The target is a sensory transduction regulator from Bacillales.

Target sequence: MLPDLVHARHLAQLGLLKDILDETGLATNLLEKSEAIPLHVLMAGFQEDKKGRERFLHFSFLPLNDEEIGAIQLLQIYSTLPFHLQEGRRGEVASLLLEINTRLPIGHFGINEQNELHYRYVYSIPATSTFESEEVLEILSLFVYMCDMFAEHVELVASGEADAEQVIQALR

Starting antibody Fv, with VH and VL each numbered sequentially: VH: QVQLVQSGAEVKKPGASVKVSCKAFGYYFLFGTIHWVRQAPGQGLEWVGWIQVYNEITKYAQKFQGRVTMTRDTSISTAYMELSRLRSDDTAVYYCARLMRKESSKFLDVWGQGTMVTVSS VL: DIQMTQSPSSVSASVGDRVTIACRASQDISNYLNWYQQRPGKAPQLLIYAASTLHSGVPSRFSGSGSGTDFTLTINSLQPEDFATYYCQQEYSTLWTFGGGTKLEIK

The predicted pose of the binder on its target:
């Protein structure tokens, strides 16, 4: 269980990130830790995809034990993909994701315990620092670019419209 | 410090095309959305459409479908609106404006100075 | 398309007066309504968003009210710089529309 001072520091850092993102025109919402929400989370609505689906980015600091890992802070950037993994498609999608993930400069696609498809990156920051606006915005632009590059491929397999082998061949 | 600067006035003949530019300063252009709004002399504001900068996805008012094309060049932080097959009733000032969001609300917080486009035979 | 009807189309008033401008939507738009001011020869400027929230830097003599279909912009104690045209605009639909404008002239 993290000390209250660490949670307060994380909330302050997410507040600064919110200020940076607000100046870009993205819609943001900072959800404070509560009994229902175990960590502070900054949400950002990201622009529509080709099918008119709005995407959401979630930012949270991972809980680290300061006595064991004190030199860095870890900001998780997480996006749930705006489509479902159809029943029986987990194996096919997992095969595709292995191929895709070897091509990514940052982050990875995954399937969580609730069978939700996502794209996740953990961004490390020195413990004594805060956000540099230009740096974090470039990381975020790369994050959304990589996610969008492969999201349609993942959707084809997740929906059952194509098999992983077909899509992997097209990527080559 | 946030600013949108548009290209200069244009005079065109009916049937021609015009391309208006809108250069952005002072914010992270890639994540922005640019709206275009026009105003005929002595008339009100008319929404033309928008462009999402990062992926170039557009939405146009029905009236302009098939005649308007919105593009951008992220390397110079510039959005463009091209209107083809011009008519005399396309004579207007064309504004670009930046979309801002607060919670669930959307609005245009920064506007360019406007570009007069005159269509006359 | 959602039609936005403004009334009156013009109004004459003196410095110090209180003025009310109406905007009606053709359907329920909740509070997704913005107000813009356009001074002669200038680009529009945002005054109010979410029907009643003043944009940063807007004087407190401006206020907005309403929800659903009927909206009002009120200007208390008019100043010389308030003589301009005012537009409402809905953002409820993905296809945005403006009202026809209300021109506020000096009496």
């Amino acid at each position: 269980m993290l000390p209250d001072l660490v949670h307060a520091r994380h909330l302050a850092q997410l507040g600064l990130l919110k200020d940076i993102l607000d100046e870009t025109g993205l819609a943001t919402n900072l959800l404070e830790k509560s009994e229902a929400i175990p960590l502070h989370v900054l949400m950002a609505g990201f622009q529509e995809d080709k099918k008119g689906r709005e995407r959401f980015l979630h930012f949270s600091f991972l809980p680290l034990n300061d006595e064991e890992i004190g030199a860095i802070q870890l900001l998780q950037i997480y996006s749930t993909l705006p489509f479902h993994l159809q029943e029986g498609r987990r194996g096919e999608v997992a095969s595709l994701l292995l191929e895709i993930n070897t091509r990514l400069p940052i982050g990875h696609f995954g399937i969580n315990e609730q069978n939700e498809l996502h794209y996740r990156y953990v961004y490390s920051i020195p413990a004594t620092s805060t956000f540099e606006s230009e740096e974090v915005l470039e990381i975020l632009s790369l994050f959304v670019y990589m996610c969008d590059m492969f999201a349609e491929h993942v959707e084809l397999v997740a929906s059952g419209e194509a098999d992983a082998e077909q899509v992997i061949q097209a990527l080559r | 410090q946030v600013q949108l600067v548009q290209s200069g006035a244009e005079v065109k003949k009916p049937g021609a095309s015009v391309k208006v530019s809108c250069k952005a300063f002072g914010y992270y252009f890639l994540f922005g959305t640019i709206h275009w709004v026009r105003q005929a002399p002595g008339q009100g504001l008319e929404w033309v459409g928008w462009i999402q900068v990062y992926n170039e996805i557009t939405k146009y008012a029905q009236k302009f479908q098939g005649r308007v094309t919105m593009t951008r060049d992220t390397s110079i932080s510039t959005a463009y609106m091209e209107l083809s097959r011009l008519r005399s009733d396309d004579t207007a000032v064309y504004y670009c404006a930046r979309l801002m969001r607060k919670e669930s609300s959307k609005f245009l917080d920064v506007w360019g100075q406007g570009t007069m486009v005159t269509v006359s035979s | 398309d959602i039609q936005m009807t403004q009334s009156p189309s013009s109004v004459s008033a003196s410095v110090g007066d209180r003025v009310t401008i109406a905007c009606r939507a053709s359907q329920d738009i909740s509070n997704y309504l913005n107000w813009y001011q356009q001074r002669p020869g200038k680009a529009p400027q945002l005054l109010i968003y979410a029907a009643s929230t003043l944009h940063s830097g807007v004087p407190s003599r401006f206020s907005g009210s309403g929800s659903g279909t009927d909206f009002t912009l009120t200007i208390n104690s008019l100043q010389p710089e308030d003589f301009a045209t005012y537009y409402c605009q809905q953002e409820y639909s993905t296809l945005w529309t403006f009202g026809g404008g209300t021109k506020l002239e000096i009496k």

All structures and effects below are model predictions, and none has been tested experimentally.

Is the VH Y54->F candidate likely to gain or lose affinity relative to the starting design?

Result: It is likely to gain a great deal, and becomes the template, the best design so far. In CDR-H2, the tyrosine rests against target F46, V144 and D148 and hydrogen-bonds to D148. Phenylalanine gives up D148 but adds target S141 and Y145, suggesting that this largely nonpolar patch suits a ring without a hydroxyl.

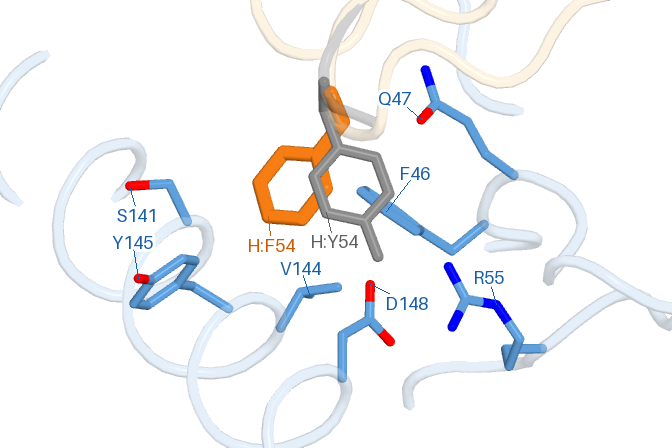
VH Y54->F beside target F46, S141, V144, Y145 and D148, with the old side chain gray, the new one orange and target residues blue. The close-ups each come from a single predicted structure, whose polar contacts are dashed; only those that persist from model to model count as bonds in the text.

Is VH F31->H predicted to compromise binding?

Result: Yes, severely, so the template stays. This CDR-H1 phenylalanine nestles among target T24, L26, F46, L137, L140 and S141. Histidine keeps the backbone hydrogen bond to target Q47 and adds a bond to S141, but loses T24 and L26. A smaller, more polar ring probably fills this hydrophobic pocket poorly.

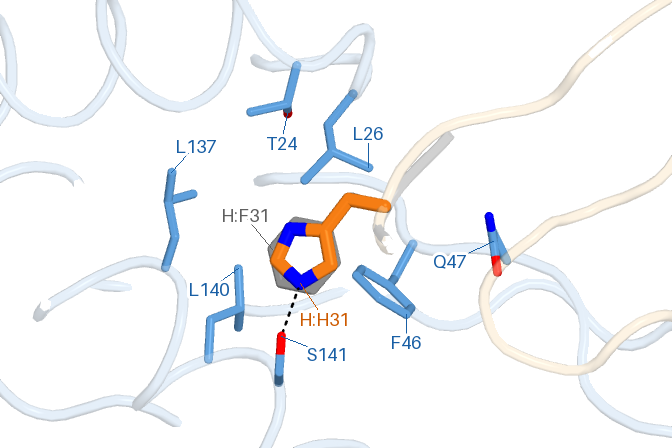
VH F31->H among target T24, L26, F46, L137, L140 and S141.

What would you expect VH K102->R + VL L95->P to do to binding strength, if anything?

Result: They are expected to strengthen it, and both enter the template. In CDR-H3, arginine grazes target D22, where lysine has no lasting contact. VL position 95 makes no stable contact either way. Arginine's reach toward an acidic residue may help, but neither mutation is tested alone.

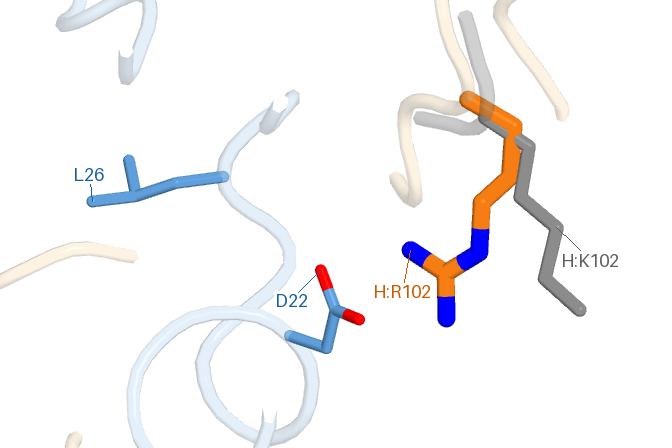
VH K102->R near target D22 and L26.

Would the VH D109->Q + VL E91->D candidate bind more weakly than the template, or more strongly?

Result: Probably neither; predicted binding is roughly equal, and the template is kept. Neither position engages the target steadily before or after, which fits the lack of change.

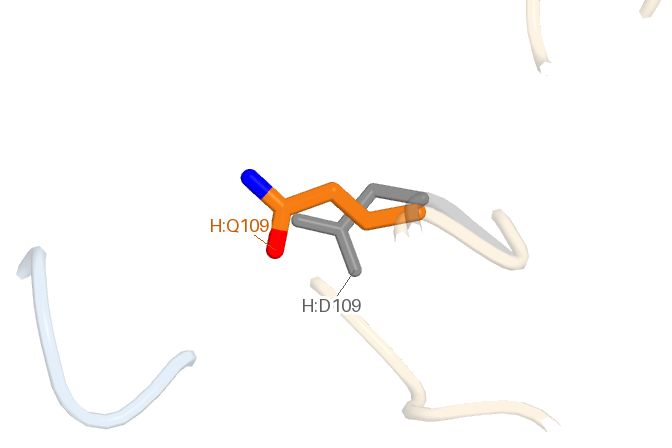
VH D109->Q, with no target residue close enough to draw.

What does VH F31->Y + VH E103->A do to binding?

Result: It greatly weakens predicted binding and is dropped. Tyrosine retains the phenylalanine's contacts and adds hydrogen bonds to target L137 and S141. VH position 103 only brushes target A27 in either form, while VH R101 loses its salt bridge to target E54. Burying a hydroxyl may cost more than the new bonds repay, though either mutation could be responsible.

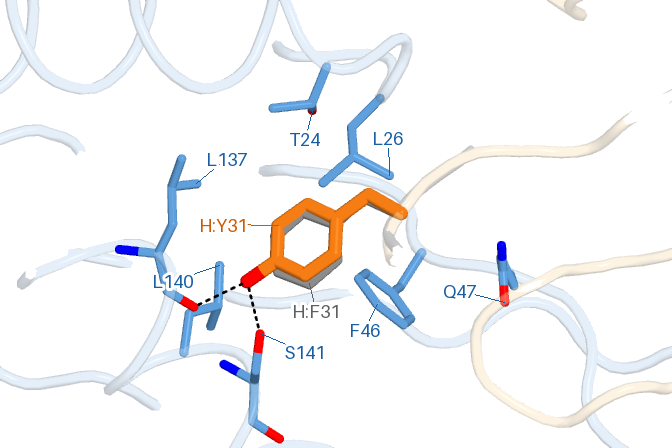
VH F31->Y among target T24, L26, F46, L137, L140 and S141.

Is VH F31->Q + VH R101->N bad news for binding?

Result: Yes, predicted binding is far worse, and the template stands. In the template, VH F31 fills its pocket, while VH R101 contacts target G25, A27 and E54. The candidate cannot be placed reliably, so its contacts are unknown. Losing the aromatic ring is a plausible cause.

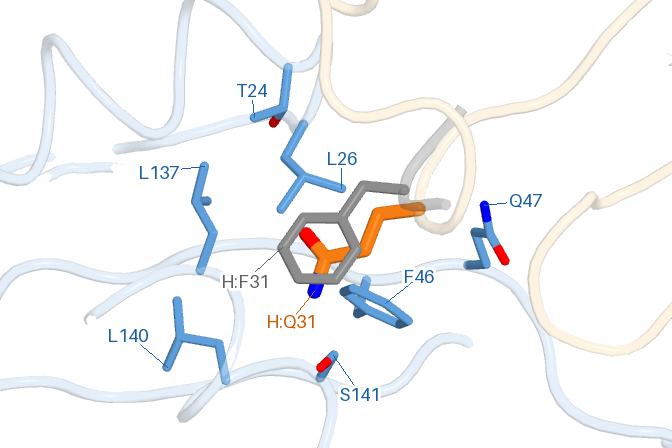
VH F31->Q laid onto the template's pose, near target T24, L26, F46, L137 and L140.

Is the VH L30->M + VH V53->Y candidate likely to gain or lose affinity?

Result: It is likely to lose a great deal, and is set aside. Before and after, VH position 30 only skims target Q47 and S141, and VH position 53 skims Q47. VH Y28 even gains a hydrogen bond to target S141. The contacts do not explain the loss.

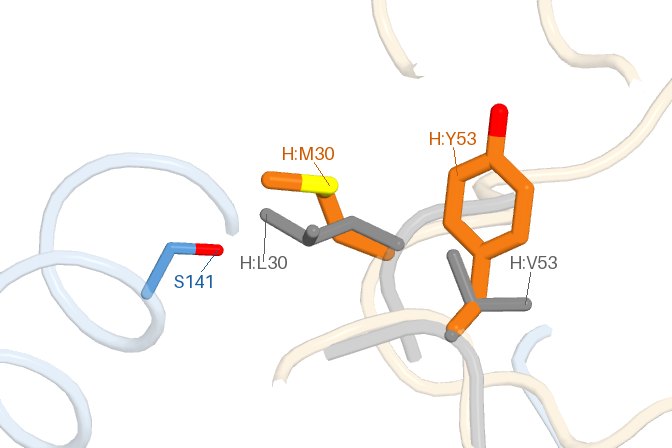
VH L30->M + VH V53->Y near target S141.

Does VH F31->Y + VH F54->Y compromise binding?

Result: Yes, modelled binding falls sharply, and both phenylalanines stay. Each mutation adds a hydroxyl to a ring that lies against target F46. No dependable pose emerges, but the loss agrees with the earlier preference for phenylalanine at VH position 54.

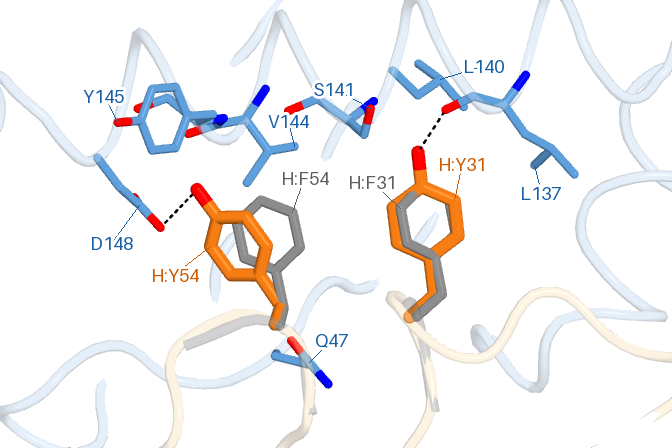
VH F31->Y + VH F54->Y with target Q47, L137, L140, S141, V144, Y145 and D148.

What effect, if any, would you expect from VH G32->S + VH R101->N?

Result: Stronger binding is predicted, and both join the template. Serine preserves the backbone hydrogen bond to target Q47. Asparagine still bonds to the backbone of target G25 and touches A27, but lacks the E54 salt bridge. Elsewhere, VH R102 settles against target D22, and VH I57 loses target D49. The credit cannot be divided, but the salt bridge appears dispensable, which points to VH position 31 in the earlier losses involving VH R101.

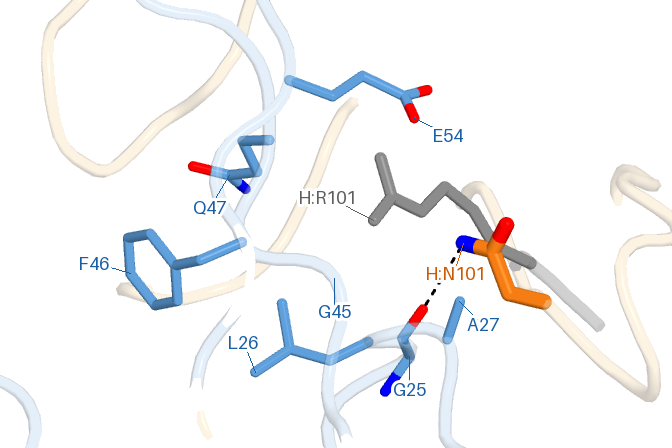
VH R101->N near target G25, L26, A27 and E54.

Would the VH F31->N candidate bind more weakly than the template, or more strongly?

Result: Far more weakly, by prediction, so it is not kept. No trustworthy pose is available. A short, polar amide probably cannot replace the ring's packing against target L26, F46, L137 and L140.

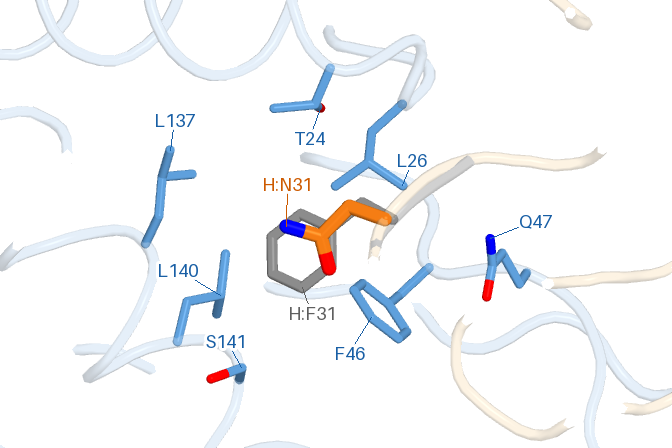
VH F31->N laid onto the template's pose, near target L26, F46, L137 and L140.

What does VH N55->H + VH I57->L do to binding?

Result: It weakens computed binding, leaving the template unchanged. Histidine trades asparagine's hydrogen bond to the target E48 backbone for bonds to R55 and D148, and also meets D49 and K50. Leucine keeps target K50 and adds E48, while VH Q52 loses its packing against E48. VH R102 gains a salt bridge to target E23. The original E48 contacts may be worth more than these additions.

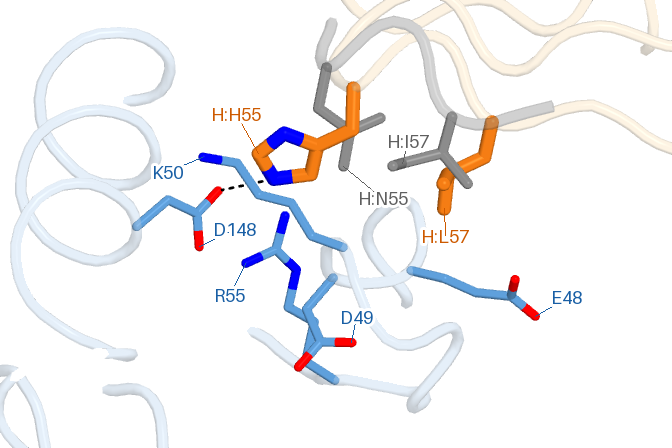
VH N55->H + VH I57->L beside target E48, D49, K50, R55 and D148.

Is VH S32->M + VH F54->Y bad news for binding?

Result: Yes, a large loss is predicted, and neither is retained. Methionine loses the backbone hydrogen bond to target Q47, perhaps because of its bulk. Tyrosine bonds to target R55 and D148 but leaves S141 and Y145, much as in the starting design. VH R102 also loses a hydrogen bond to the target D22 backbone.

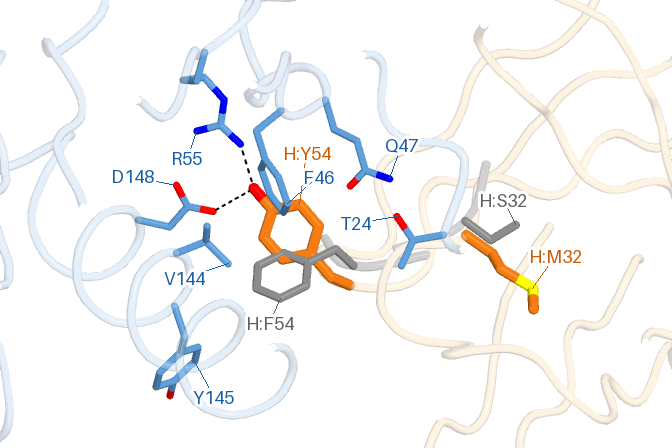
VH S32->M + VH F54->Y near target F46, Q47, R55, V144, Y145 and D148.

Is the VH L30->K + VH F31->L candidate likely to gain or lose affinity?

Result: It is likely to lose affinity, so the template holds. Lysine gives up a faint contact with target S141. Leucine at VH position 31 keeps the bond to target Q47, but of the ring's packing partners only F46 remains. Hydrophobicity without enough size seems insufficient, although the lysine may contribute.

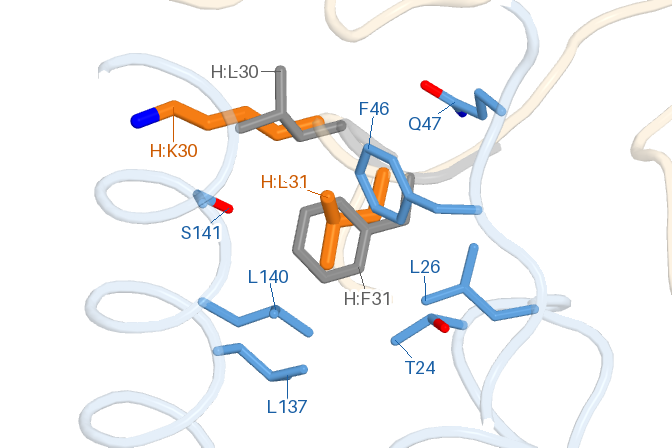
VH L30->K + VH F31->L among target T24, L26, F46, Q47, L137, L140 and S141.

Does VH I57->N compromise binding?

Result: No, predicted binding is about the same, and the template keeps isoleucine. Packing against target K50 gives way to hydrogen bonds with the backbone of E48 and D49. This position apparently accepts either kind of contact.

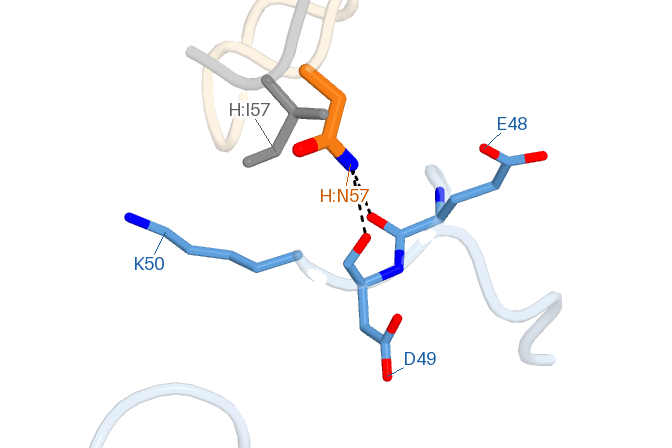
VH I57->N beside target E48, D49 and K50.

The best design carries VH G32->S + VH Y54->F + VH R101->N + VH K102->R + VL L95->P and is predicted to bind far better than the start, with a confidently modelled interface.

Final sequence: VH: QVQLVQSGAEVKKPGASVKVSCKAFGYYFLFSTIHWVRQAPGQGLEWVGWIQVFNEITKYAQKFQGRVTMTRDTSISTAYMELSRLRSDDTAVYYCARLMNRESSKFLDVWGQGTMVTVSS VL: DIQMTQSPSSVSASVGDRVTIACRASQDISNYLNWYQQRPGKAPQLLIYAASTLHSGVPSRFSGSGSGTDFTLTINSLQPEDFATYYCQQEYSTPWTFGGGTKLEIK

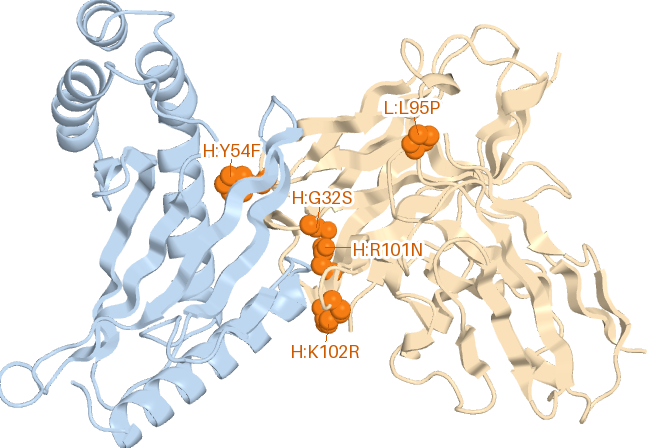
The final complex, with the target pale blue, the binder pale orange and side chains that differ from the start as orange spheres.

The predictions favor two plain aromatic rings around target F46: VH F31 in the pocket lined by target L26, L137 and L140, and VH F54 against target V144 and Y145. Beside them, small or polar residues, VH S32, Q52 and N55, hydrogen-bond to the target strand at Q47 and E48. In CDR-H3, polar VH N101 and basic VH R102 hold target G25 and D22, although each is favored only as part of a pair of mutations. VH position 57 can be nonpolar or polar.

The predictions disfavor smaller or more polar residues at VH position 31 and a hydroxyl at VH position 54. Paired mutations also suggest caution with bulk at VH positions 32, 53 and 55. On this target, close nonpolar packing appears to be worth more than extra hydrogen bonds.